# Side-chain substitutions in a minibinder for an Elizabethkingia lipocalin

Binding a surface crowded with carboxylates poses a chemical problem: each group that is covered gives up water and needs a partner in return. The site studied here, on a lipocalin family protein from Elizabethkingia anophelis, mixes such groups with aromatic rings across its strands and loops. The starting binder had 65 residues and three helices.

Target sequence: MTGTWKIVKTEIVSGKDKQKVLETKIPNDCEKKSTFEYTADGKYNILQYDYFNGACNIDEQSSISYTYNSTTKKLTIKYSEAEVYEANVEQLTKNKLQALGEYDGDYDKDGTKDYERIYLER

Starting binder: MTEEEKIAEQRIKKLERLVEEYKQEGLLSPEDTIKDLYEKSLTDPKFMLSSILAFFFYNYYLKNQ

The two are predicted to dock like this:
Amino acid sequence: MTGTWKIVKTEIVSGKDKQKVLETKIPNDCEKKSTFEYTADGKYNILQYDYFNGACNIDEQSSISYTYNSTTKKLTIKYSEAEVYEANVEQLTKNKLQALGEYDGDYDKDGTKDYERIYLER
Amino acid sequence: MTEEEKIAEQRIKKLERLVEEYKQEGLLSPEDTIKDLYEKSLTDPKFMLSSILAFFFYNYYLKNQ
Repeated sequence: MTGTWKIVKTEIVSGKDKQKVLETKIPNDCEKKSTFEYTADGKYNILQYDYFNGACNIDEQSSISYTYNSTTKKLTIKYSEAEVYEANVEQLTKNKLQALGEYDGDYDKDGTKDYERIYLER
Repeated sequence: MTEEEKIAEQRIKKLERLVEEYKQEGLLSPEDTIKDLYEKSLTDPKFMLSSILAFFFYNYYLKNQ
């Protein structure tokens, strides 16, 4: 898992089956510059870009704690004691990372919260 | 400033920018707030927020007010 990754797409998938794609987001040319680094010493380094003020600017730069359990496939990102994000790593190869995390919306209106599937490559 | 406070500031500024961009596109009314954007984002894909921004707003502002 350690190394620097870039997002290639994000999907919202149905909470009912975790497979039906409800929405897809593709990063624009500025967002594609963003990097997401997992370090061997347990840091998750975000460098995120977005268009604003007529230019491609750094939107977030942060360094926070993460853990990954390769047996359970559980990725945990600790933004604070109160803000802990959890995801299931569905695929991890030398150059591909695919993770499924909770999403607070319900786009197919089935009464079950949907999931966000994030596709990263390096 | 703590790293947590820095992250929160960056994310609030991002949400403020998104609200303003949607207003300029005519997708939000001039009176709409970050809370209005978040609520729309839960059921309307046009207002989709990343899970991180949605999770942040819920935990930082809605749950702790």

All structures, and all gains or losses in binding, were computed rather than measured. Each design was made from, and compared with, the best so far, termed the incumbent.

## Design 1: R17I/F55W

In helix 1, binder R17 lay against target F52 and formed a salt bridge with D59; in helix 3, F55 rested on the target's E83, V84 and Y85. R17I/F55W was predicted to make a poorer binder. No reliable complex emerged, so neither the lost charge nor the larger ring could be singled out.

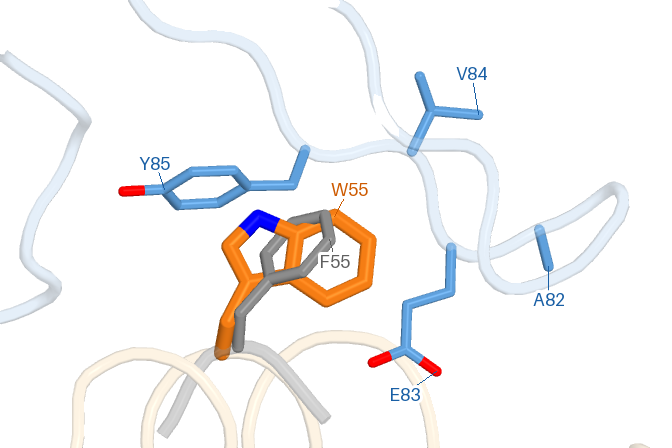
F55W beside target E83, V84 and Y85, with the old side chain gray, the new one orange and target residues blue. Each close-up shows one of several predicted models, with close polar atoms joined by dashes; the text counts only contacts that most of the models share.

## Design 2: A54Q

Binder A54, in helix 3, had no lasting contact with the target. On this prediction, A54Q would make binding much stronger. The glutamine packed against target Y103 and D104 and hydrogen-bonded to the D104 backbone. Its length and amide probably secured a loop that alanine could not reach. This design became the incumbent.

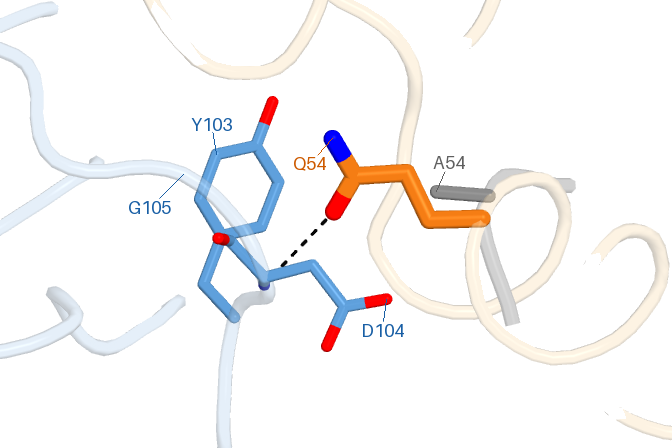
A54Q with target Y103, D104 and G105.

## Design 3: P45K

Binder P45, in the loop after helix 2, touched target E23 and Y107. In the model, P45K seemed to leave complex formation essentially unaffected. Lysine retained Y107 and exchanged E23 for packing and a backbone hydrogen bond at target L22, apparently an even trade. It was not carried forward.

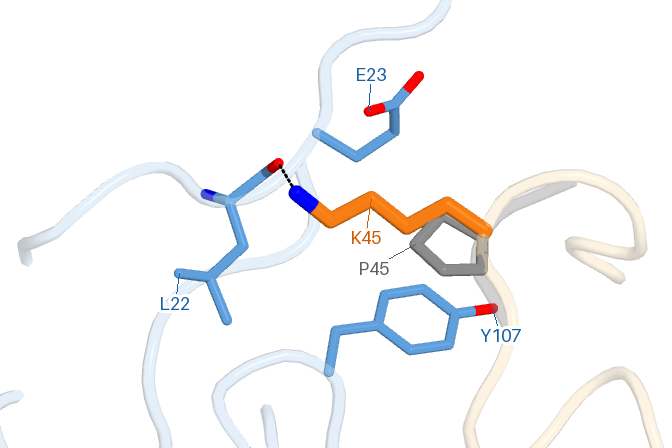
P45K with target L22, E23 and Y107.

## Design 4: M48R/Y58K

The binder's loop residue M48 packed against target I12, while Y58 in helix 3 made no persistent contact. The predicted effect of M48R/Y58K was favorable. R48 kept I12 and added packing on target E23, a hydrogen bond to T10 and a salt bridge with E116. K58 paired with target D104, despite the like charge of target K113 nearby. Both cations plausibly suited this acidic surface, although their shares could not be separated. The pair joined Q54 in the new incumbent.

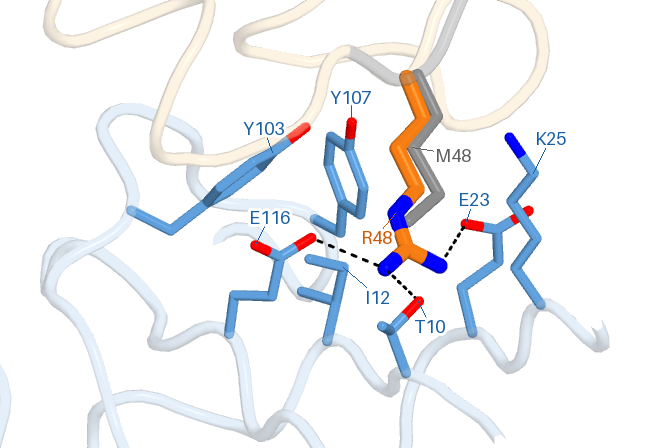
M48R among target T10, I12, E23 and E116.

## Design 5: K14D

From helix 1, binder K14 formed salt bridges with target D50 and D59. The computed verdict on K14D was strongly unfavorable. Both bridges vanished, the aspartate sat near D59, and neighboring helix 1 contacts were lost. Attraction had presumably become repulsion.

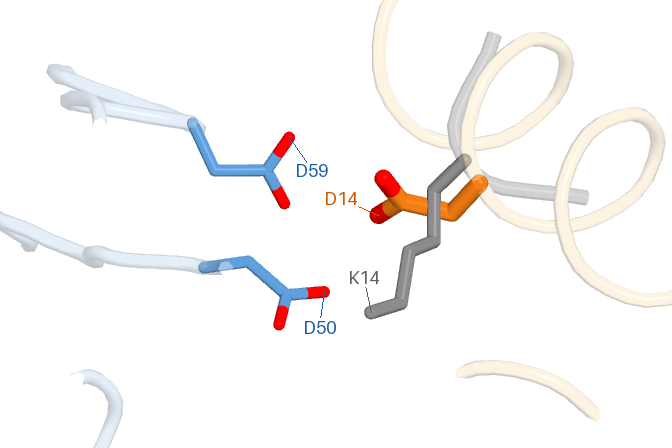
K14D with target D50 and D59.

## Design 6: S51V

Binder S51, in helix 3, hydrogen-bonded to target Y85 and E116. Modelling S51V suggested much poorer binding. Valine kept the backbone bond to E116 and packed against target Y85 and Y103, but lost the side-chain hydrogen bonds. Nonpolar contact apparently could not replace a hydroxyl between these polar groups.

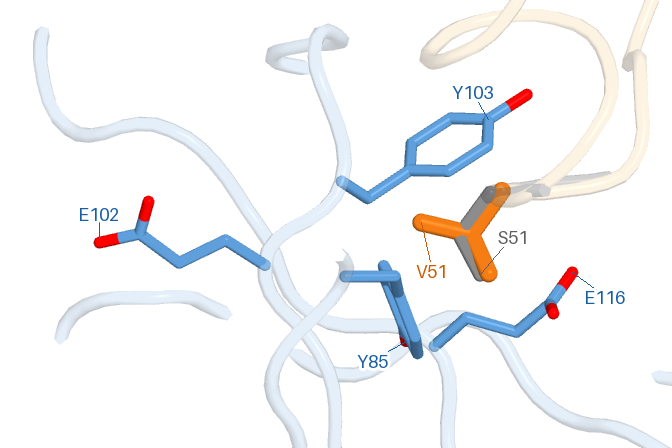
S51V with target Y85, Y103 and E116.

## Design 7: E3D/Y38K

Binder E3, in helix 1, touched target S63 and hydrogen-bonded to its backbone; Y38, in helix 2, hydrogen-bonded to target D104. E3D/Y38K was predicted to yield a far poorer binder than the incumbent. The complex could not be modelled with confidence, leaving open whether the shorter acid, the lost phenol or both were responsible.

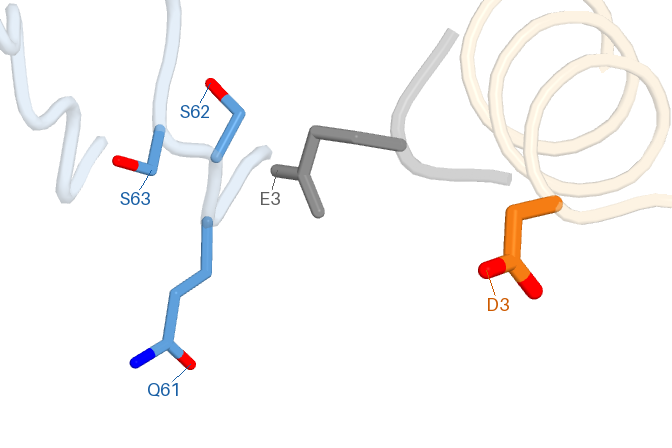
E3D near target Q61, S62 and S63, with the variant superimposed on the earlier design's pose.

## Design 8: R17Q/L42W

Binder R17 still engaged target F52 and D59. L42, in helix 2, lay against target D104 and G105 and shared a backbone hydrogen bond with D106. By this calculation, R17Q/L42W would greatly weaken binding. No dependable binding geometry was found. Charge loss and crowding by tryptophan were both possible causes, but neither was isolated.

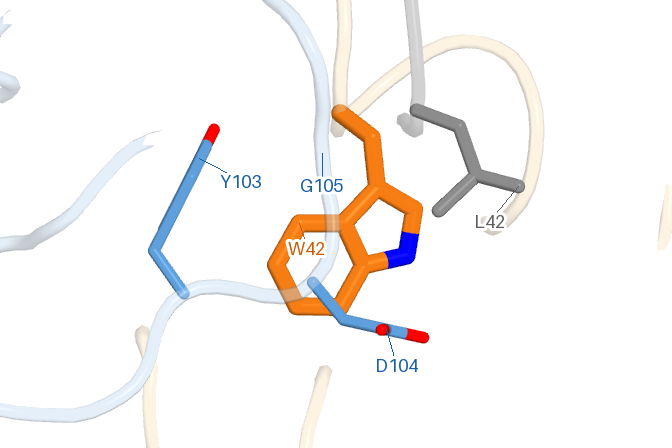
L42W beside target Y103, D104 and G105.

## Design 9: R17Y/N59D

Replacement of binder R17, the partner of target F52 and D59, was here combined with a substitution at helix 3 residue N59, which only grazed target E83. R17Y/N59D appeared to strongly disfavor the modelled complex. Tyrosine preserved the F52 contact without the salt bridge, and the binder's new aspartate lay against target E83. The missing ion pair, the adjacent acids or both may have been costly.

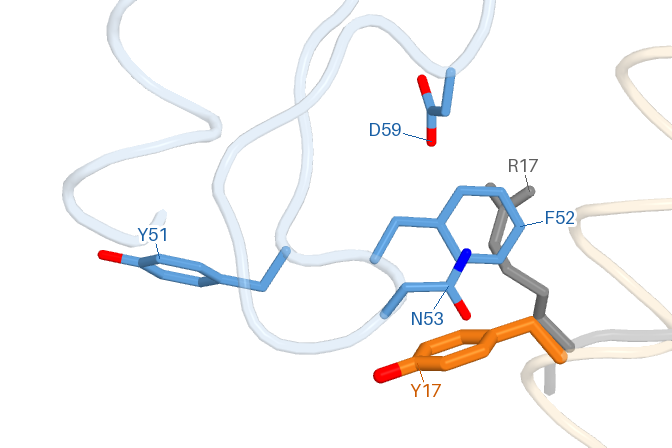
R17Y with target Y51, F52, N53 and D59.

## Design 10: S50V

Binder S50, in the loop before helix 3, made only marginal contact with target Y103 and E116. The prediction for S50V was strongly unfavorable. Valine was equally peripheral, so its contacts did not explain the result. Packing shifted elsewhere, suggesting that the branched side chain may have disturbed the loop's shape.

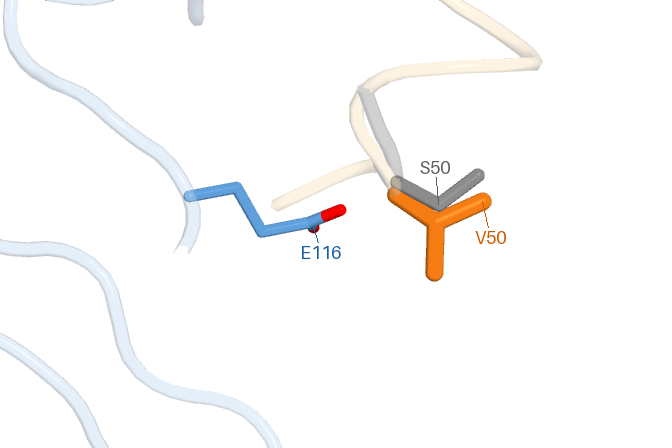
S50V near target E116.

## Design 11: Q10V

Binder Q10, in helix 1, rested on target E60 and hydrogen-bonded to the Q61 backbone. For Q10V, the computed effect was markedly adverse. Valine kept the packing but could not form the hydrogen bond, and binder E3 also lost hold of target S63. The amide probably helped align the helix along this strand.

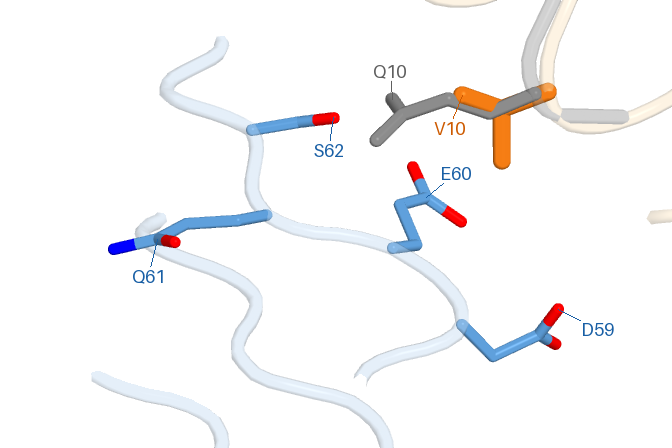
Q10V with target E60, Q61 and S62.

## Design 12: R48Y

Binder R48 touched target T10, I12 and E23 and was paired with E116. Evaluation of R48Y predicted poorer binding. Tyrosine packed against target I12, K25 and Y103 and hydrogen-bonded to E116, but gave up the T10 bond. A neutral donor seemed an incomplete replacement for the ion pair.

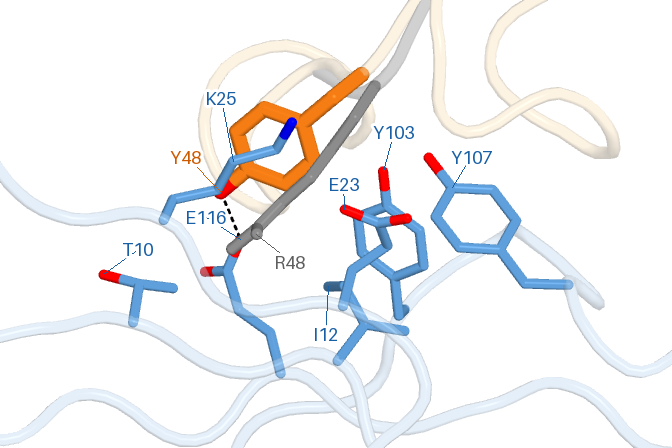
R48Y among target I12, K25, Y103 and E116.

## Design 13: R11Q

In helix 1, binder R11 packed against target E60 and Y79, forming a salt bridge with the former and a hydrogen bond with the latter. R11Q was expected to make an inferior binder. Glutamine only hydrogen-bonded to E60, while binder K14 switched from target D50 to E60. Arginine's reach and charge probably both mattered.

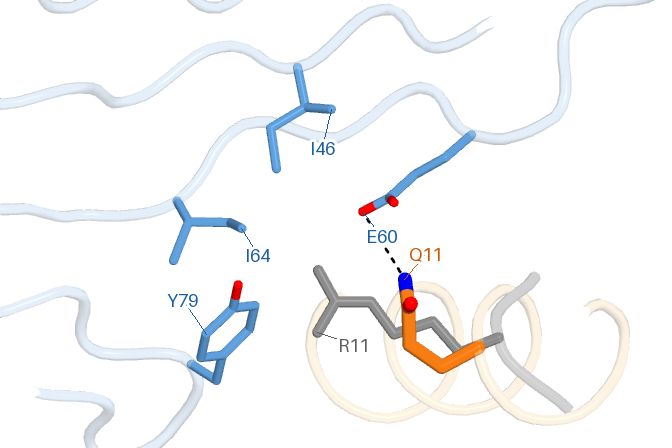
R11Q with target E60, I64 and Y79.

## Design 14: K58E

Binder K58 formed a salt bridge with target D104 and lay close to target K113. As predicted here, K58E would make binding weaker. Glutamate still touched D104, now as a like charge. The neighboring acid therefore seemed to matter more than the repulsion from K113.

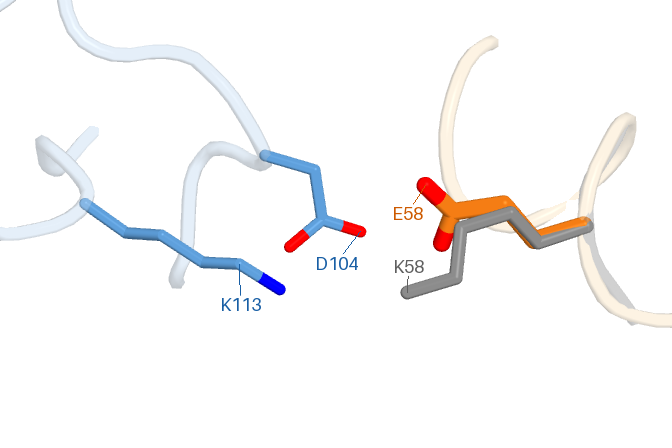
K58E with target D104 and K113.

## Design 15: P45M

In the incumbent, binder P45 packed against target Y107. Computationally, P45M seemed to greatly disfavor complex formation. Methionine kept Y107 and reached target E23, while binder L42 lost target G105. These contacts offered no clear explanation. Nor did removal of proline alone, since lysine had been tolerated, albeit before M48R/Y58K was introduced.

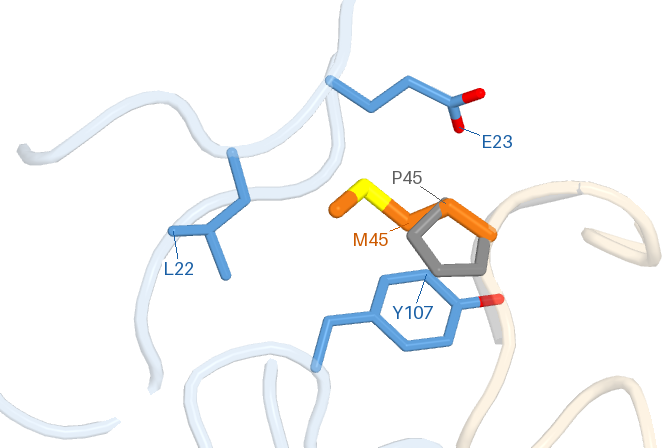
P45M with target L22, E23 and Y107.

## Design 16: R48D

Binder R48, which contacted target T10, I12, E23 and E116, was next changed to aspartate. The predicted effect of R48D was strongly unfavorable. Aspartate formed a salt bridge with target K25 but lost all the arginine's partners. Together with the smaller penalty for tyrosine, this suggested a preference for a long side chain able to donate a hydrogen bond to E116, ideally a charged one.

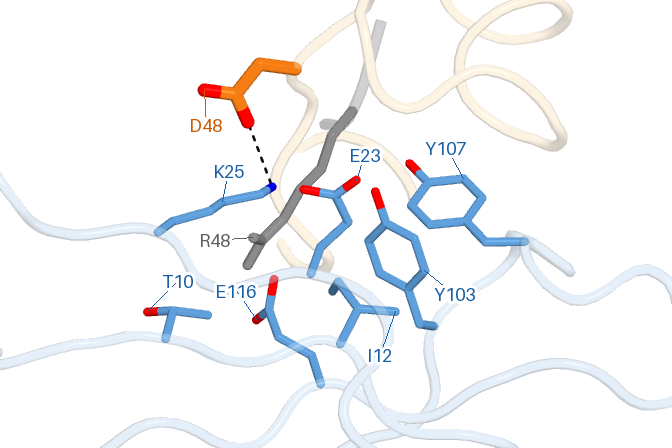
R48D among target I12, E23, K25 and E116.

## The resulting binder

Design 4, carrying M48R/A54Q/Y58K, was the best overall. It was predicted to bind far better than the starting design, through a confidently modelled interface.

Final binder: MTEEEKIAEQRIKKLERLVEEYKQEGLLSPEDTIKDLYEKSLTDPKFRLSSILQFFFKNYYLKNQ

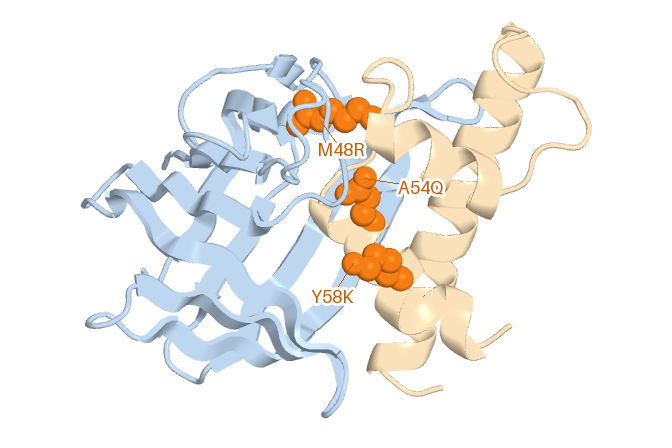
The whole final complex, with the target pale blue, the binder pale orange and the side chains that differ from the start shown as orange spheres.

## What the target asks of a binder

The predictions favored long cationic side chains facing the target's acids: binder R11 at E60, K14 at D50 and D59, R48 at E116 and K58 at D104. Arginine at binder position 17, facing target D59, probably belonged with them, although it was never replaced alone.

They also favored well-placed neutral hydrogen bonds. Binder Q54 and Q10 reached the target backbone at D104 and Q61, respectively, and the small hydroxyl of S51 served target Y85 and E116. Binder L42 and F55 supplied nonpolar packing around target G105 and Y85, but their individual importance remained untested.

On these predictions, a binder should avoid acids at positions 14, 48 and 58, valine in place of the polar residues at 10, 50 and 51, and methionine at 45. Added packing was not enough in itself: the modelled interface did best when the target's carboxylates and backbone groups received polar partners of suitable charge and reach.